# Nanobody swaps against a Rhodospirillales transcriptional regulator

The target is a transcriptional regulator from Rhodospirillales, or possibly one domain of it.

Target sequence: MTSFHLITDDELARFSAVLRENGWGEEAFELQDEELDQAQAEVENCTGQVGIRNLVTQAVEVYRLGPGWEWVADFSRDLSNGKFGQPPGTTPRI

Starting nanobody: QVQLVESGGGLVQAGGSLRLSCAASGFVEGIVLRWWYRQAPGKEREWVAAIAVKSGDYWYADSVKGRFTISRDNAKNTVYLQMNSLKPEDTAVYYCNVALKTGPFGYEQYWGQGTQVTVSA

This is the structural model for those sequences.
């Protein structure tokens, strides 16, 4: 059921957990992965990349995929540092 | 497919108020996020406010915080932008737009035609 070429369901679940833990709704983010060709993979020392876009603000960051890369952790760090803006305001619960 | 109709724009003096509306029709069940952008002459389009349809979570650009309020009426499939304490720099064409979910973290966006807001000094 995944629409991704390189990102696994486990990684996607961890990404979702990072959003929840930081007060973000999943609907604010769009993901798109891309496999690098062999020449680029050797130069970059990675198998691919994932683009992560905040649909509201249009903030975009690109993260490397493959052995030695931890894109969910890298994203979590950037999110906490405000690279994607502030988390949403919430309506008080009943 | 989704159709969006904006209304409520006009000419107002600085310090005044306007309320914009954006009614959605068509496949509204798939809409997860609704927001407003604006574009002033000679400037890039910039986001203004957004609201998540289900949770009611909201975002405001710093330039409008405390002055603008986004709200929704899910029964009418309509979102509103209440604009108070308007300034000449708020002059722009205001567009509403929506995101429809097409897959895990995958979306398709639809835009309205825009409504002109002009704030005179």

The site spans helical residues from Leu12 to Ala28, strand residues including Glu30, Leu31 and Gln58, and loops around Phe4, Leu55 and Pro88. Numbering runs sequentially along each chain, without an antibody scheme. All structures and binding effects here come from computation, not measurement.

Each round alters the parent sequence, the best design so far. Swapped residues belong to the binder, and the partners they touch belong to the target.

## Round 1: V28T and G30N

Val28 and Gly30 in CDR1 make no lasting target contact. Versus the parent sequence, the pair is predicted to bind about equally well. The polar replacements also stay clear of the target, and neither is kept.

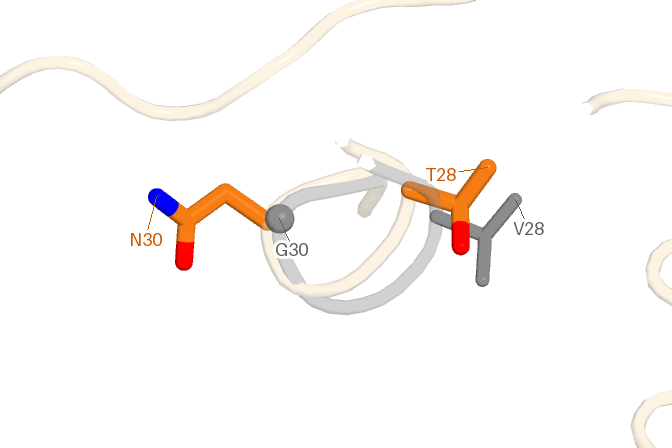
V28T and G30N, with old side chains gray and new ones orange; target residues, blue in close-ups, are too distant to appear. The close-ups each come from a single predicted structure, whose polar contacts are dashed; the text follows the consensus of the predictions, so the two can differ.

## Round 2: S55V and F105N

Ser55 in CDR2 grazes Glu27. Phe105 in CDR3 rests against Leu12, Phe15, Leu19, Glu26 and Leu31, pairing its backbone with Leu31. The prediction is a large loss in affinity. No reliable binding pose emerges. Small, polar asparagine seems ill suited to this mostly hydrophobic pocket, though the swaps are not separated.

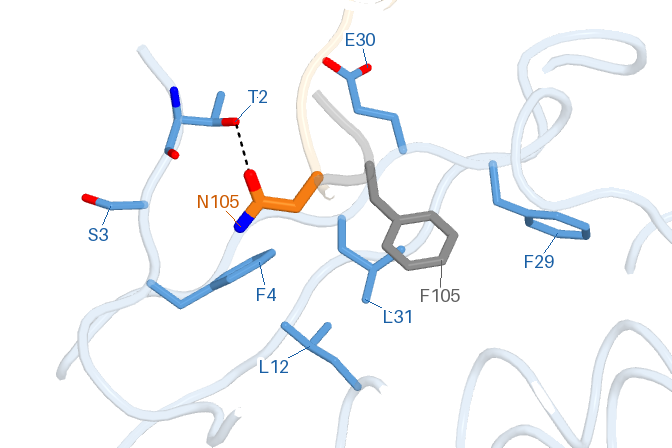
F105N near target Phe4, Leu12 and Leu31.

## Round 3: G106L and Y107F

In CDR3, Gly106 has no stable partner, while Tyr107 lies against Glu27, Glu30 and Leu55 and hydrogen-bonds to the Glu26 backbone. The pair's predicted affinity exceeds that of the parent sequence, and both swaps carry forward. Leu106 reaches Phe4, Phe107 keeps the packing without the hydrogen bond, and Phe105 adds target Ser16. The added hydrophobic contact plausibly helps.

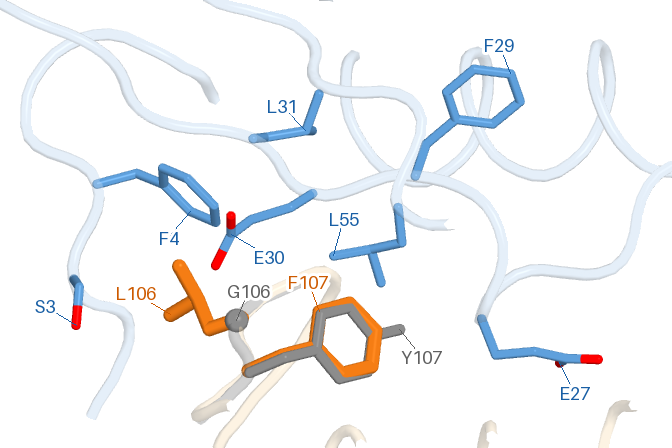
G106L and Y107F beside target Phe4, Glu27, Glu30 and Leu55.

## Round 4: W59F and F105L

Trp59 in CDR2 contacts Val56 and Pro88, and Phe105 occupies the helical pocket. This variant is predicted to bind far worse than the parent sequence. It cannot be placed with confidence. Both replacements are hydrophobic but smaller, suggesting that size or shape matters at one or both positions.

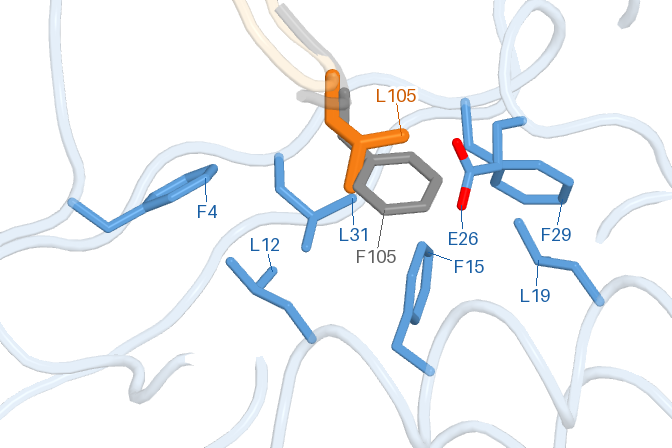
F105L among target Leu12, Phe15, Leu19 and Leu31.

## Round 5: L33V and L106F

Leu33 in CDR1 touches Leu55 and Val56, and Leu106 touches Phe4. The model points to a large drop in affinity. Val33 meets Glu27 instead, Phe106 covers Ser3 and Phe4, and Phe105 loses target Ser16. Valine may be too short to reach the hydrophobic loop.

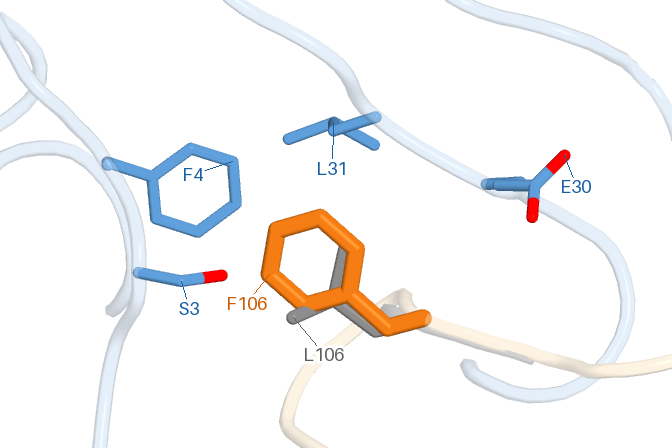
L106F beside target Ser3 and Phe4.

## Round 6: D57R and L106E

Asp57 in CDR2 contacts Pro88 and sits near the like-charged Glu27, while Leu106 meets Phe4. Predicted affinity roughly equals that of the parent sequence, which stays. Arg57 touches Gly25 and Pro88, and Glu106 trades Phe4 for a hydrogen bond to Ser3. Relieved repulsion might offset lost packing, or both swaps may be neutral.

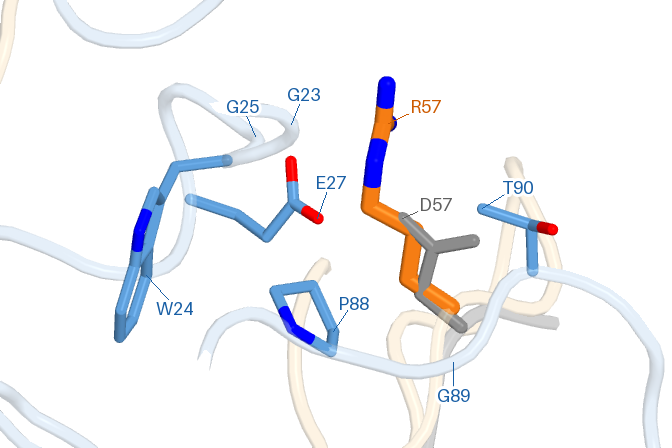
D57R near target Gly25, Glu27 and Pro88.

## Round 7: F107H and Q109W

Phe107 lies against Glu27, Glu30 and Leu55, while Gln109 in CDR3 only brushes Leu55 and Gln58. Modelled binding is far worse than for the parent sequence. His107 hydrogen-bonds to Glu30 but leaves Glu27, Trp109 meets Leu55, and framework Tyr37 loses its bond to the target's Val56 backbone. The smaller polar ring or the bulky tryptophan could be responsible.

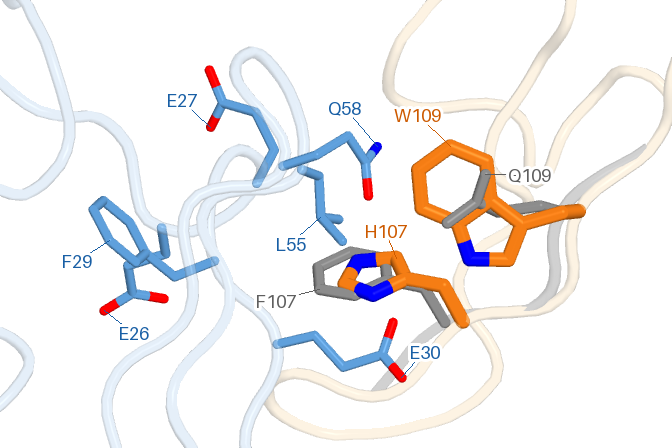
F107H and Q109W near target Glu27, Glu30, Leu55 and Gln58.

## Round 8: D57G and L100E

Asp57 still lies by Pro88 and the acidic Glu27, and Leu100 in CDR3 has no regular partner. The prediction is a gain in affinity, so both swaps are kept. Gly57 skims Pro88 and Gly89, and Glu100 remains uninvolved. Binder Trp59 gains target Trp24 and a hydrogen bond to the Gln86 backbone. Removing the repulsion may help, although neither swap is tested alone.

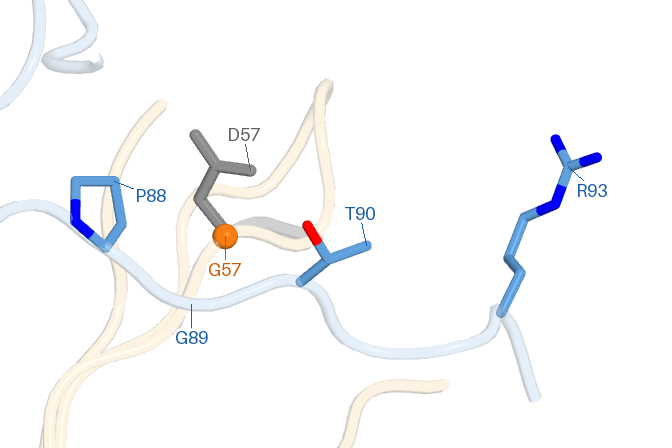
D57G beside target Pro88, Gly89 and Thr90.

## Round 9: Y58S and F107L

Tyr58 in CDR2 pairs its backbone with Gly89 and lies along Gly89 to Thr91. Phe107 contacts Glu27, Glu30 and Leu55. The variant's computed affinity trails far behind that of the parent sequence. Ser58 loses the pairing and merely grazes Pro88, while Leu107 gives up Glu27 and a backbone hydrogen bond to Glu30. Losing either broad ring could loosen the fit.

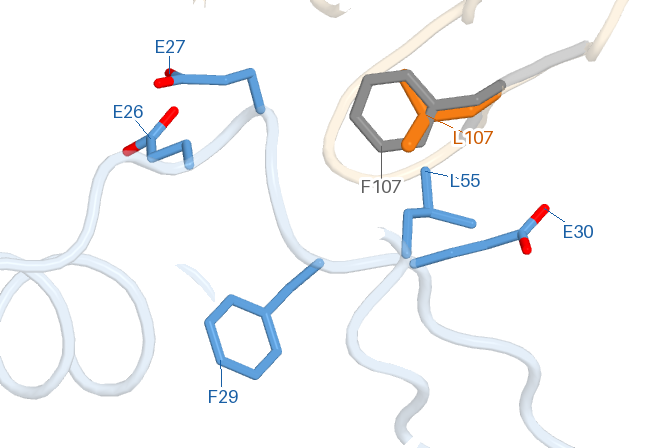
F107L beside target Glu27, Glu30 and Leu55.

## Round 10: W35G

Trp35 in CDR1 only lightly touches Leu55, Val56 and Gln58. Versus the parent sequence, W35G is predicted to bind better, and it carries forward. Gly35 makes no lasting contact, but binder Tyr37 gains a hydrogen bond to the Leu55 backbone and binder Gln109 settles against Leu55. An unfavorable approach of binder Arg72 to target Arg93 also disappears. The tryptophan probably obstructed a closer fit.

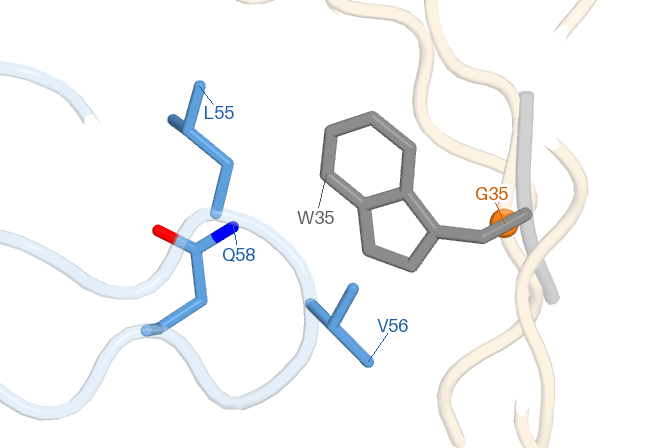
W35G facing target Leu55, Val56 and Gln58.

## Round 11: G35W and K54E

Neither Gly35 nor Lys54 in CDR2 engages the target. The predicted result is a loss in affinity. Glu54 has no partner, and the restored Trp35 again just brushes the target. The Leu55 contacts of binder Tyr37 and Gln109 vanish, supporting the idea that bulk at 35 interferes.

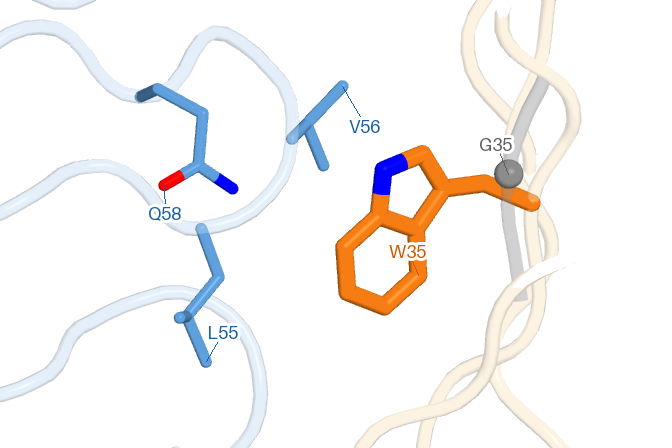
G35W facing target Leu55, Val56 and Gln58.

## Round 12: Y58S and Q109L

Tyr58 pairs with Gly89 and covers Gly89 and Thr90. Gln109 now touches Leu55 and hydrogen-bonds to Gln58. The pair's modelled affinity trails that of the parent sequence. Ser58 retains the backbone pairing without the packing, and Leu109 keeps only Leu55. Either lost interaction might explain the drop.

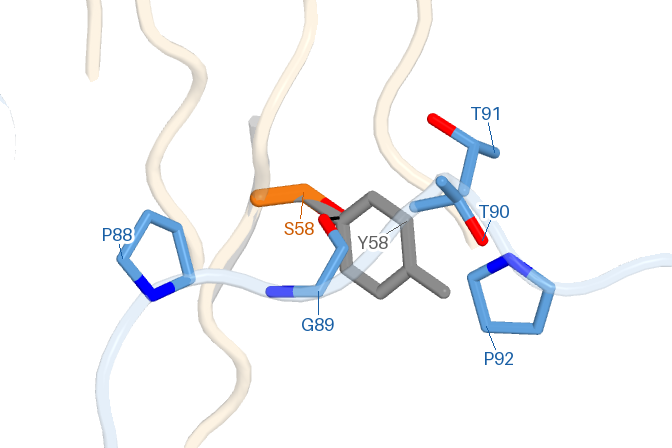
Y58S along target Gly89, Thr90 and Thr91.

## Round 13: A50P and Y58R

In CDR2, Ala50 meets Val56 and Tyr58 lies along Gly89 and Thr90. Against the parent sequence, predicted binding is far worse. Pro50 still meets Val56, and Arg58 keeps only the backbone pairing with Gly89. The missing ring may matter, and proline could also distort the binder's strand.

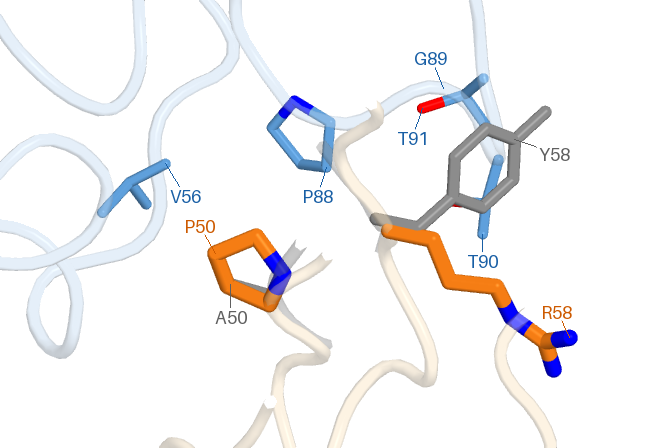
A50P and Y58R near target Val56, Gly89 and Thr90.

## Round 14: L106F

Leu106 contacts Ser3 and Phe4. The model indicates no real difference in affinity, so leucine stays. Phe106 spreads over Met1 to Phe4, while binder Phe105 loses Ser16. Extra contact with a possibly mobile terminus seems to add little. This also implicates L33V in round 5, albeit in an earlier background.

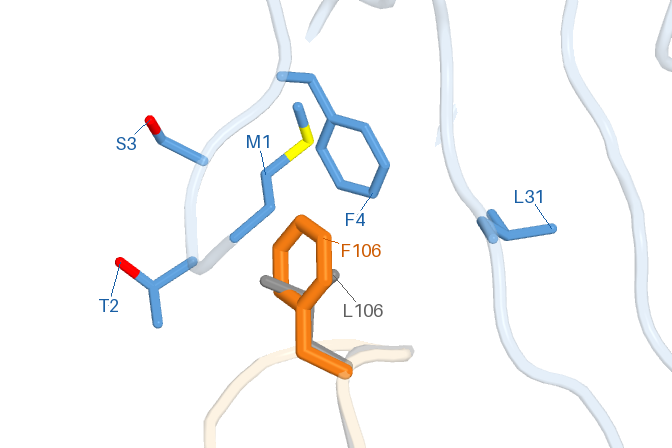
L106F beside target Met1 to Phe4.

## Round 15: F107Y

Phe107 rests on Glu27, Glu30 and Leu55. The predicted affinity with tyrosine about equals that of the parent sequence, which is retained. Tyr107 keeps these contacts and restores the hydrogen bond to the Glu26 backbone, which may only replace bonds to water. G106L therefore looks the likelier source of round 3's gain.

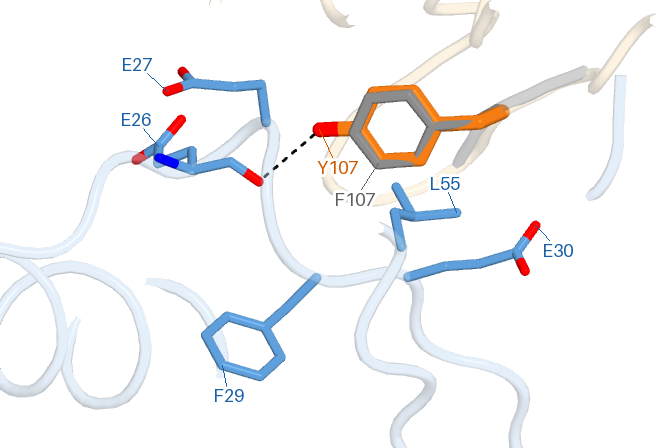
F107Y near target Glu26, Glu27, Glu30 and Leu55.

## Round 16: Q109L

Gln109 touches Leu55 and hydrogen-bonds to Gln58. Versus the parent sequence, Q109L is predicted to bind about equally well and is not adopted. Leu109 keeps Leu55 without the hydrogen bond. That bond appears dispensable, pointing to Y58S as the main cost in round 12.

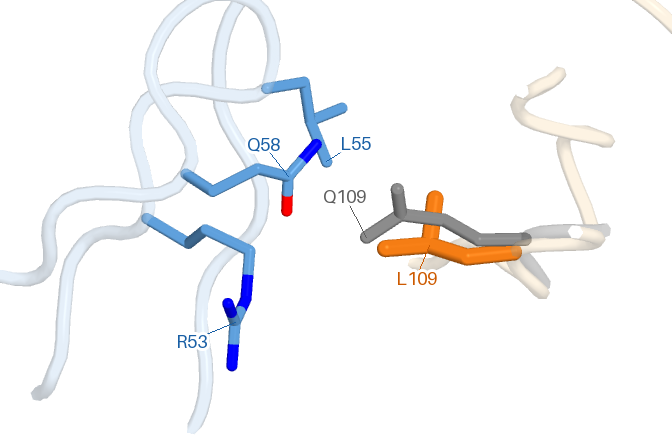
Q109L near target Arg53, Leu55 and Gln58.

## Round 17: F107Y and E108R

Phe107 contacts Glu27, Glu30 and Leu55, whereas Glu108 in CDR3 has no consistent partner. Affinity is predicted to be essentially unchanged, and the parent sequence stands. Tyr107 again bonds to the Glu26 backbone. Arg108 finds no partner, which probably explains why reversing the charge matters so little.

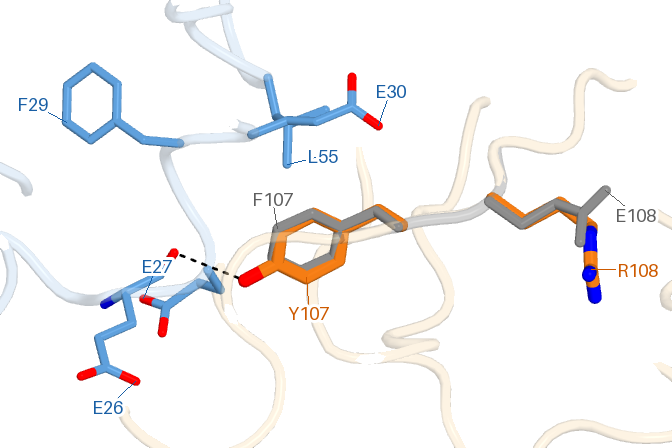
F107Y and E108R near target Glu26, Glu27 and Glu30.

## Round 18: L33I and W59L

Leu33 touches Leu55. Trp59 contacts Trp24, Val56 and Pro88 and hydrogen-bonds to the Gln86 backbone. Computed affinity falls far below that of the parent sequence. Ile33 keeps Leu55, but Leu59 retains only Pro88. Binder Tyr58 also loses Gly89, and binder Ala52 loses Glu27. The large indole may brace CDR2, though L33I could contribute to the drop.

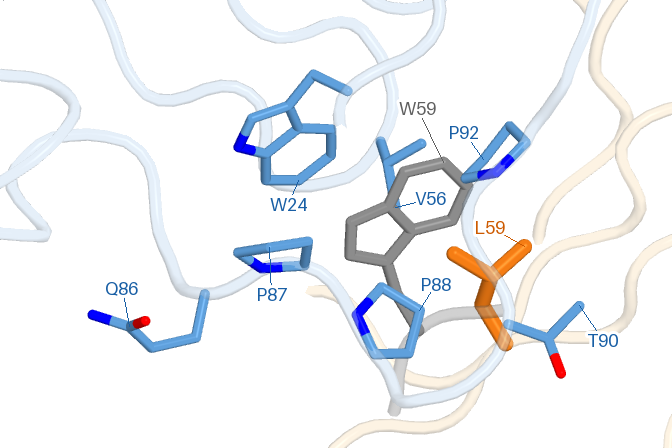
W59L among target Trp24, Val56, Gln86 and Pro88.

## Round 19: W59R and L106Y

Trp59 bridges Trp24, Val56, Gln86 and Pro88, and Leu106 meets Ser3 and Phe4. This variant is predicted to bind far worse than the parent sequence. The model finds no convincing pose. Since position 106 tolerates phenylalanine, placing charged arginine in the largely nonpolar site of Trp59 is the likelier cause.

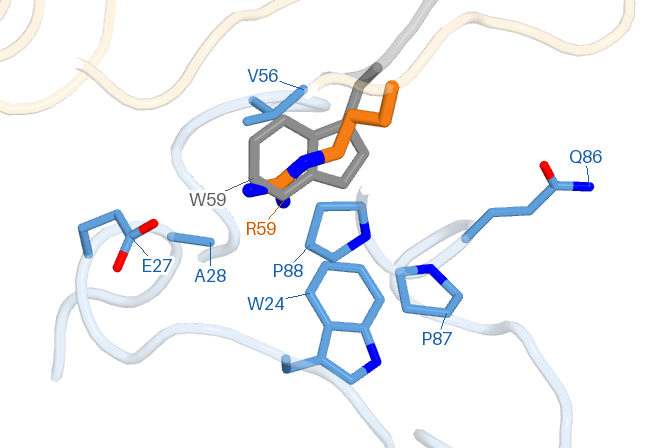
W59R among target Trp24, Val56 and Pro88.

## What the predictions favor

The best design comes from round 10 and carries W35G, D57G, L100E, G106L and Y107F. Its interface is modelled with confidence, and it is predicted to bind far better than the start.

Final sequence: QVQLVESGGGLVQAGGSLRLSCAASGFVEGIVLRGWYRQAPGKEREWVAAIAVKSGGYWYADSVKGRFTISRDNAKNTVYLQMNSLKPEDTAVYYCNVAEKTGPFLFEQYWGQGTQVTVSA

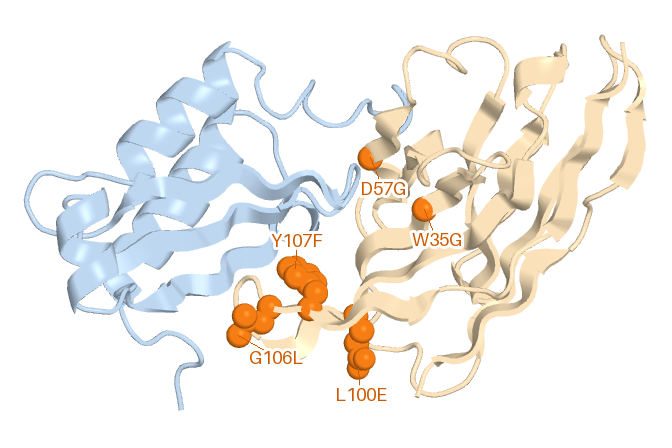
The final complex, with the target pale blue, the binder pale orange and side chains that differ from the start as orange spheres.

The predictions favor aromatic side chains at the main contacts. Binder Phe105 fills the pocket of target Leu12, Phe15, Leu19 and Leu31, Trp59 spans target Trp24, Val56 and Pro88, and Tyr58 follows target Gly89 and Thr90. Position 107 takes phenylalanine or tyrosine against target Glu27, Glu30 and Leu55. Every variant that abandons these rings has lower predicted affinity, although each carries a second swap.

Around the target's Leu55 to Gln58 segment, the models favor leucine at binder position 33 and glycine at 35, apparently leaving room for binder Tyr37 to bond to the target backbone. Binder Trp47 and Ala50 also touch this segment. Position 106 suits leucine or phenylalanine near target Phe4 and may tolerate glutamate, while 109 accepts glutamine or leucine.

The changes to avoid, on these predictions, are shrinking the aromatic contacts, shortening Leu33, restoring bulk at 35 and probably placing an acid at 57 near target Glu27.